The chemical problem at this site on a Rad52/22 family double-strand break repair protein from Cyanophyceae is one of mixed surfaces. Its strands expose aromatic and aliphatic side chains among charged ones, while its helices place acids close to bases. A binder has to cover the greasy patches and also repay the cost of stripping water from the polar groups between them. Structures and binding effects here are all computed by a model, not measured.

Target sequence: MTITEITEKLKQPFPAADHEIRELPGGKQWVYIRWQKIRSRLHQACPDWQVSYSDPNYLDEYCYVRCKLTIAGISREAVGNAKIQQLSSKGNDMSRGTPIERAIADAFKNAAESFGVGAYLDDQEFVIRHLCKEGDMRWHKLKQKM

Starting binder, a 63-residue minibinder: RKIPFREFRRRLRAVKRAFFGPGFSSGSPLSSSDLRTLFLPIKQIESEFEYGPEDFEDFDDLF

Backbone model:
């Protein structure tokens, strides 16, 4: 299977049920795909995919990590970052997991996106309106009519 | 001046994508200039974001 054919599989929208939606103050919504779903897609499209990470690095309030993702002999890098602390207005640390774990997840998502995985999520309003319901296989047709 | 939530993700990922675009040499060390190019826009975008940490239960949900 060529890199072109693999890339076409990677960039397809996820099934409607895979979209997680978070409610935010003011009635706003944020849609995302969990990293485990992204990893499962990589395995299905290219079982021999490989990933490596840099050591953690620190700059000011950030921990950051580089991710190198290799698919069908093509390598692409991305950085992921996380704040070492995420304090509420009352000074409580609101973060989950370690900064390193969060930076690694961010780096992986960004590297996968560079191969097209989840790139469509940048159009949040379109995704919430059209892809979180049954019939998500029509993404390209619906996008063209907008 | 605050960034709407839908623009936050788009702008943040655009910065990270552009920096590691096709012309970037894999494995190369990040210079001080590279770090400024990458993290100054990230700090700016985050400082302009409409929501704070108390508005989220899981930071990974943003990305």

The binder has three helices joined by loops. Each mutant is compared with the parent, the best design so far, which is initially the starting binder.

With D58→N, predicted affinity decreases. The binder's D58, in helix 3, lies against target R96, and the mutant has no reliable pose. Asparagine keeps the size but drops the charge, so attraction to that arginine may matter.

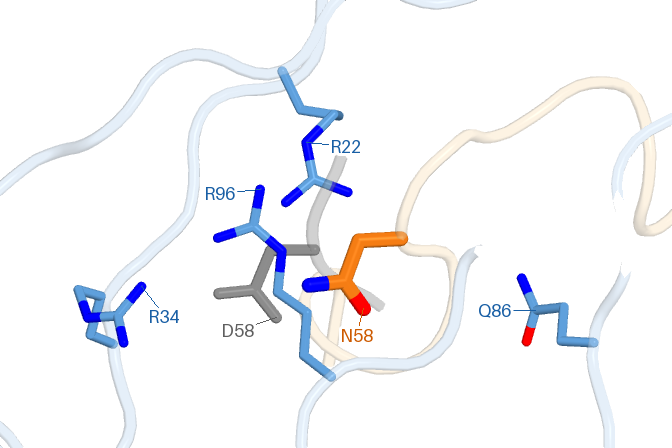
D58→N near target R22, R34, Q86 and R96, with the old side chain gray, the new one orange and target residues blue. The close-ups each come from a single predicted structure, whose polar contacts are dashed; some don't hold up in repeat predictions, and the text doesn't count them.

D61→F is predicted to diminish binding. In helix 3, the aspartate forms a salt bridge with target R22 and hydrogen-bonds to target Y32, while its backbone bonds to target W30. A phenyl ring can replace neither side-chain bond, which may be why the model cannot place the mutant confidently.

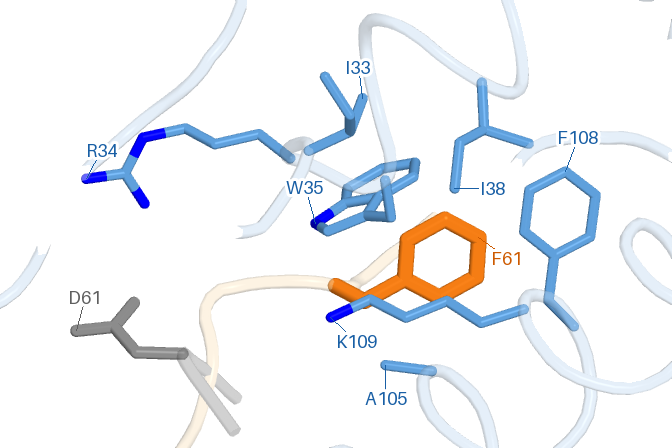
D61→F, laid onto the parent's pose, with target R34, W35, F108 and K109.

The swap K16→R is computed to be unfavorable. This helix 1 lysine pairs with target D106 and hydrogen-bonds to target N81. Arginine preserves the charge, yet the pose becomes uncertain, suggesting that its broad guanidinium fits poorly where a compact ammonium sat.

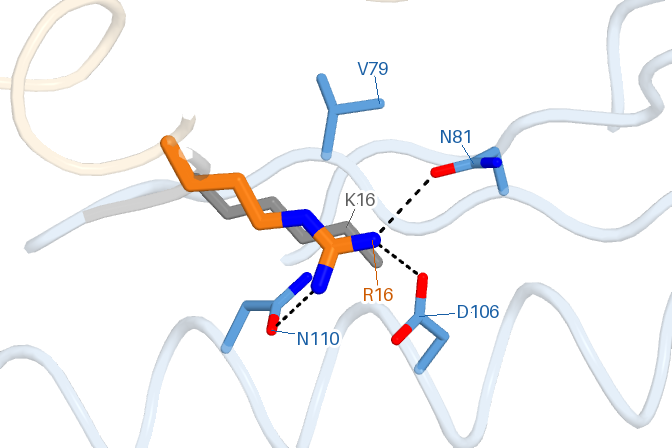
K16→R with target V79, N81, D106 and N110.

Predicted affinity decreases with Y51→D. The tyrosine, in the loop before helix 3, rests on target L24 and P25 and hydrogen-bonds to the P25 backbone. Aspartate, short and charged, keeps no steady contact with this nonpolar patch. The pose shifts, and binder D60 loses its backbone bond to target K109.

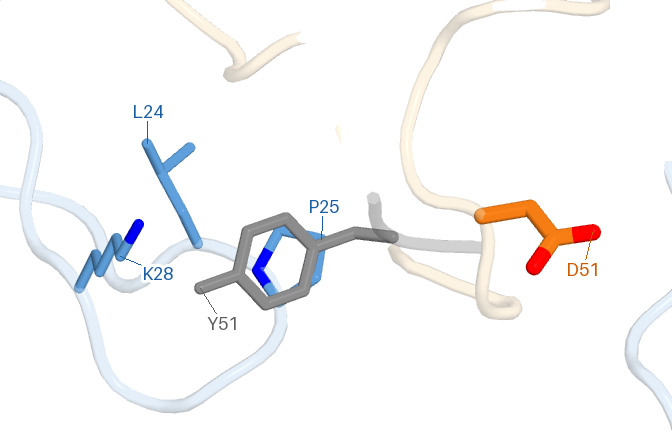
Y51→D with target L24, P25 and K28.

Together, G27→A, E54→R and L62→K are predicted to diminish binding sharply. In the parent, the loop glycine's backbone bonds to target E77, while in helix 3, E54 lies against target S88 and L62 grazes target W30. The mutant yields no dependable pose, and this result cannot separate the added methyl from the new positive charges.

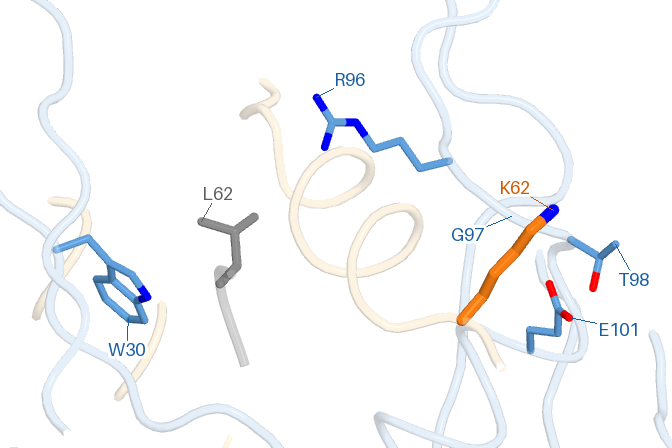
L62→K, laid onto the parent's pose, with target W30, R96 and E101.

Combining R13→I, K16→R and K43→R decreases predicted affinity. The binder's R13 sits against target E113, K16 pairs with target D106, and K43 in helix 2 pairs with target D60. The new pose is uncertain. Since K16→R is unfavorable alone, the other swaps need not be at fault.

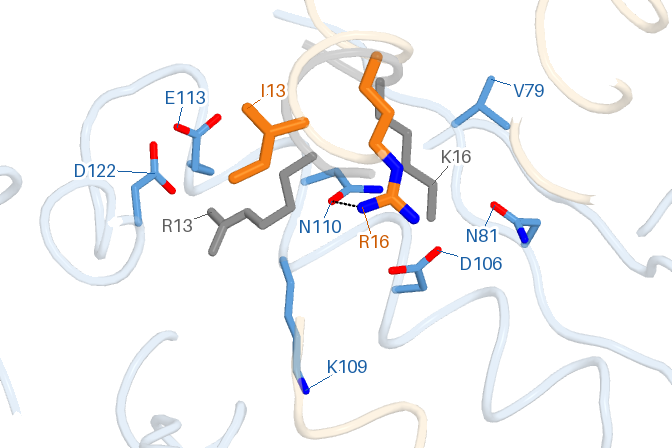
K16→R and R13→I with target N81, D106, N110 and E113.

The mutant carrying R9→W, R17→Y and S28→D is computed to be strongly unfavorable. Both helix 1 arginines form salt bridges with target D122, R17 also with target E113, and the backbone of loop residue S28 bonds to target R66. No trustworthy pose emerges. Removing cations from an acidic patch is a plausible cause, though no swap is isolated.

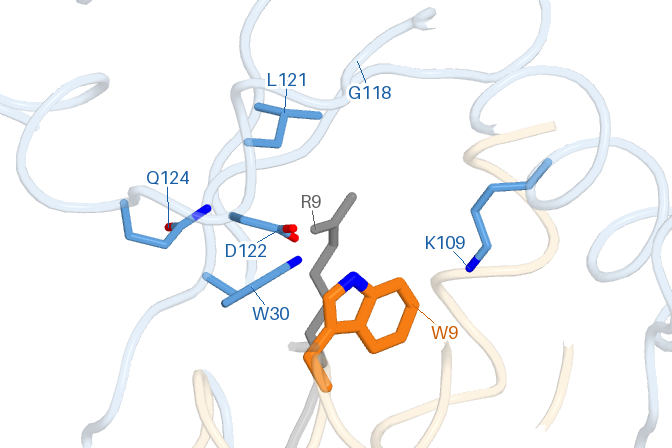
R9→W with target W30, L121 and D122.

L35→V, F39→M and D55→I leave predicted affinity essentially unchanged. In helix 2, V35 keeps leucine's contact with target Y64 and adds target N57 and L59. M39 retains only L59 of the phenylalanine's partners, target L59, Y62, Y64 and N81. In helix 3, I55 meets target P25 as aspartate did. Gains and losses may cancel, and the parent stays.

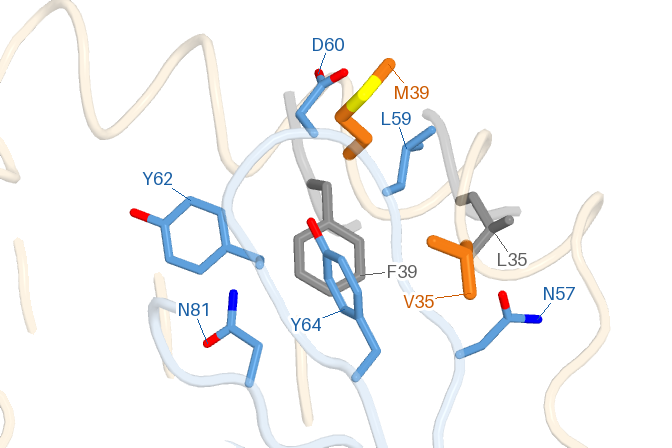
F39→M and L35→V with target N57, L59, Y62 and Y64.

F20→Y is computed to be about neutral. The phenylalanine, just after helix 1, covers target E77, A78 and V79. Tyrosine keeps A78 and hydrogen-bonds to target N110, apparently an even trade of packing for polar contact. It is not carried forward.

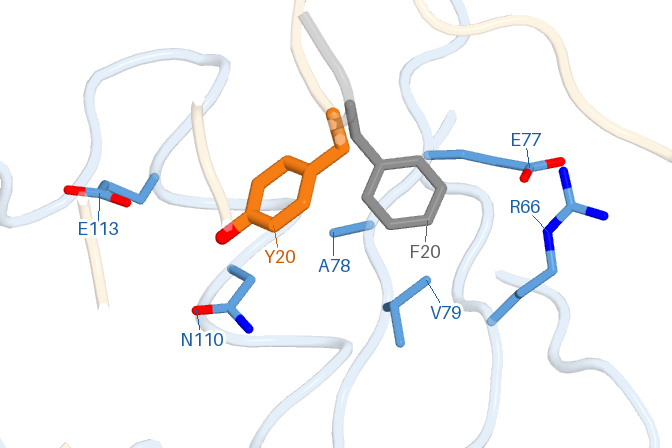
F20→Y with target E77, A78, V79 and N110.

With F59→L, predicted affinity increases. The helix 3 ring lay against target Q86, whereas leucine only brushes target R22, so local contacts do not explain the gain. The smaller residue may let its neighbors settle: binder D60 now meets target R102, and binder R6 meets target W30. This mutant becomes the parent.

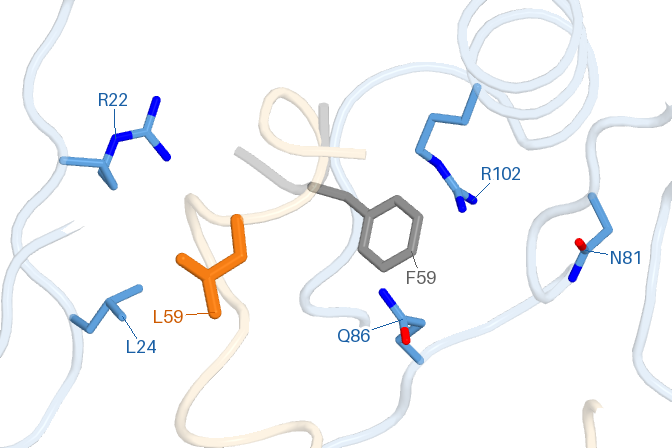
F59→L with target R22, L24, Q86 and R102.

On its own, G27→A is predicted to diminish binding greatly. The glycine's backbone bonds to target E77, and with alanine the pose is unreliable. Glycine can adopt backbone angles that other residues resist, and this loop may need them.

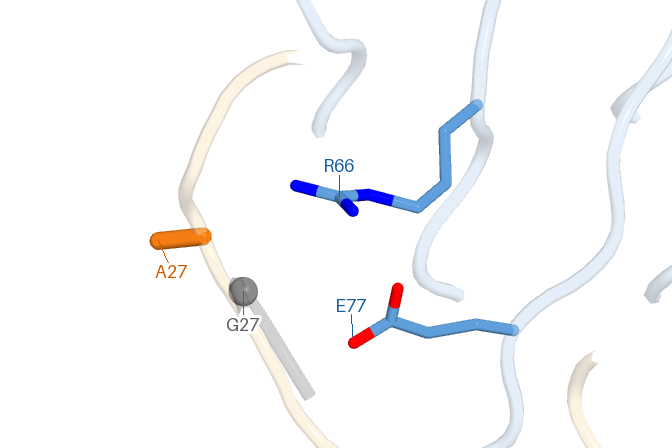
G27→A with target R66 and E77.

D60→E is predicted to boost binding. This helix 3 acid keeps its salt bridge to target R102 and now also touches target A82. The extra methylene probably lets it reach further while preserving the ion pair. Although binder F39 loses contact with target Y64 and N81, the swap is carried forward.

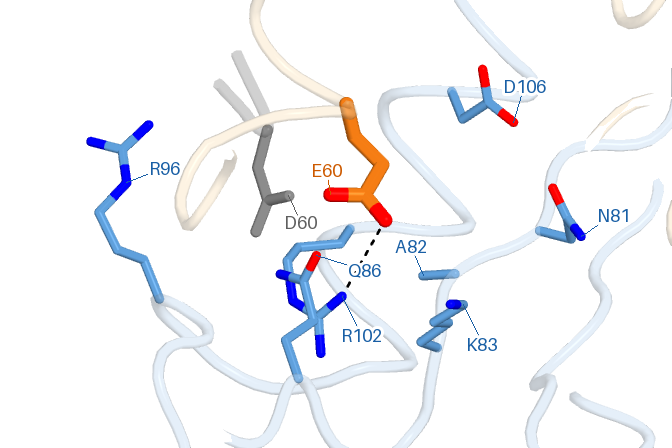
D60→E with target A82, K83, R96 and R102.

In this parent, G27→A causes a large decrease in predicted affinity. Here glycine only skims target R66 and E77, and alanine makes no lasting contact. Distant contacts change too, with binder R9 losing its salt bridge to target E113, so the effect seems to spread beyond the loop.

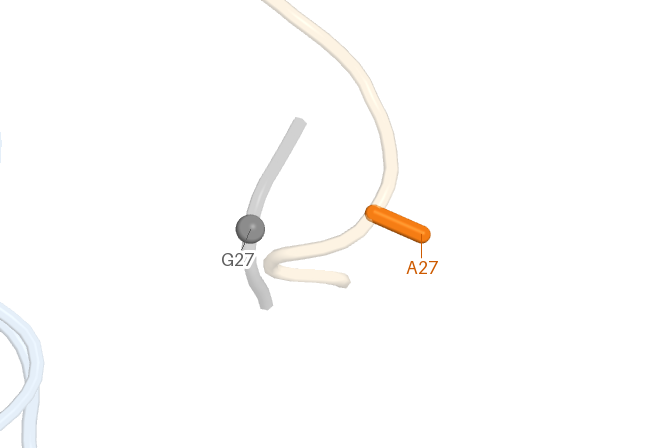
G27→A, with the old binder laid onto the new pose and no target residue close enough to draw.

The swap F20→R is computed to be favorable. The ring's packing on target R66, E77, A78 and V79 gives way to hydrogen bonds, from the arginine's backbone to target R66 and from its side chain to the target E77 backbone. Given the neutral tyrosine result, a flexible donor may suit this spot better than a ring. Binder R13 also gains bonds to target K109 and N110, and the mutant becomes the parent.

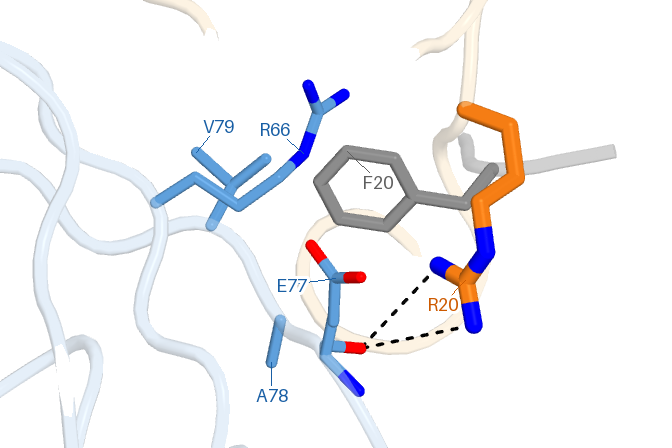
F20→R with target R66, E77, A78 and V79.

Alongside R20, G27→A is computed to be highly unfavorable. Glycine hardly touches target E77, and alanine hardly touches target D55. However, binder R20 loses its bond to the E77 backbone and binder L30 leaves target V65. Loop shape, more than direct contact, is the likeliest common explanation for the alanine mutants.

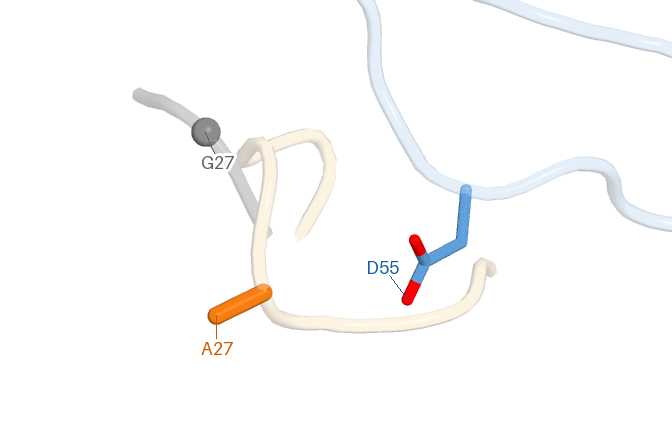
G27→A, with the old binder laid onto the new pose, near target D55.

Predicted affinity increases with R6→P, G21→S and F39→H together. In helix 1, proline keeps the contact with target W30 but gives up arginine's bonds to target D122, which binder R9 now pairs with. In the loop, S21 brushes target R66, where glycine had no steady partner. The binder's F39 touched only target L59, whereas histidine also meets target Y62 and hydrogen-bonds to target D60 and Y64. A polar ring plausibly suits this mixed patch, but the credit cannot be divided. All three swaps are kept.

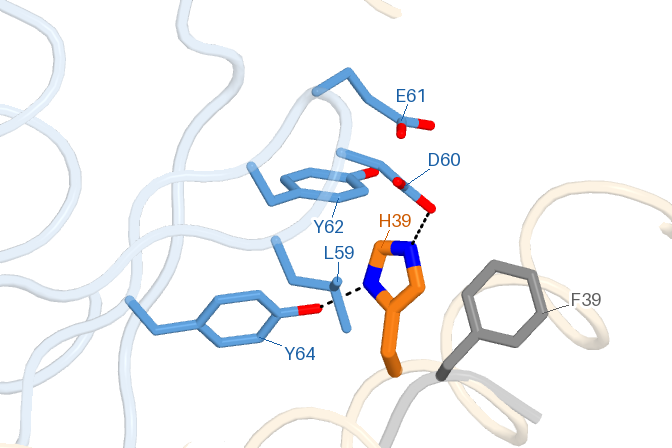
F39→H with target L59, D60, Y62 and Y64.

This mutant is the best design overall, carrying R6→P, F20→R, G21→S, F39→H, F59→L and D60→E. Its interface is confidently modelled, and its predicted binding is far stronger than the starting binder's.

Final sequence: RKIPFPEFRRRLRAVKRAFRSPGFSSGSPLSSSDLRTLHLPIKQIESEFEYGPEDFEDLEDLF

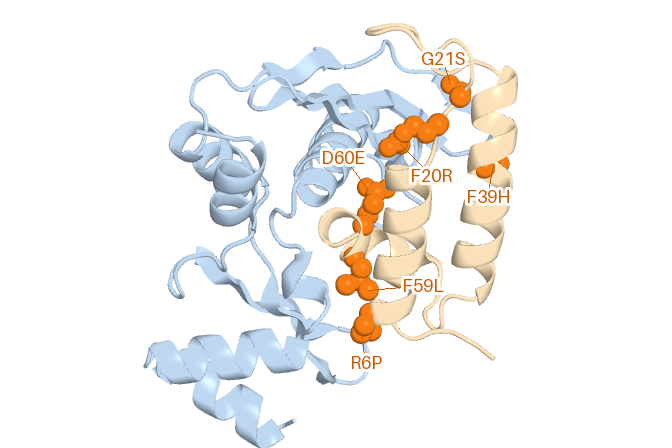
The final complex, with the target pale blue, the binder pale orange and side chains that differ from the start as orange spheres.

The predictions favor a binder that matches each patch's chemistry. Helix 1 should offer cations to target D106, E113 and D122, with lysine at binder position 16 and arginines at 9, 13 and 17. Helix 3 should supply acids, with aspartate at 58 and 61 and glutamate at 60, for the region around target R22, R96 and R102. Binder Y51 and L59 cover target P25, while L30, L35 and L38 cover target Y64 and its surroundings.

Leucine is preferred to phenylalanine at binder position 59, and arginine to phenylalanine at 20, although R20 keeps no steady contact in the final complex. Histidine at 39 fits well but is supported only in combination. The changes to avoid are neutralizing binder D58, putting a nonpolar ring at 61, replacing K16 with arginine, placing an acid at 51 and, above all, replacing G27 with alanine.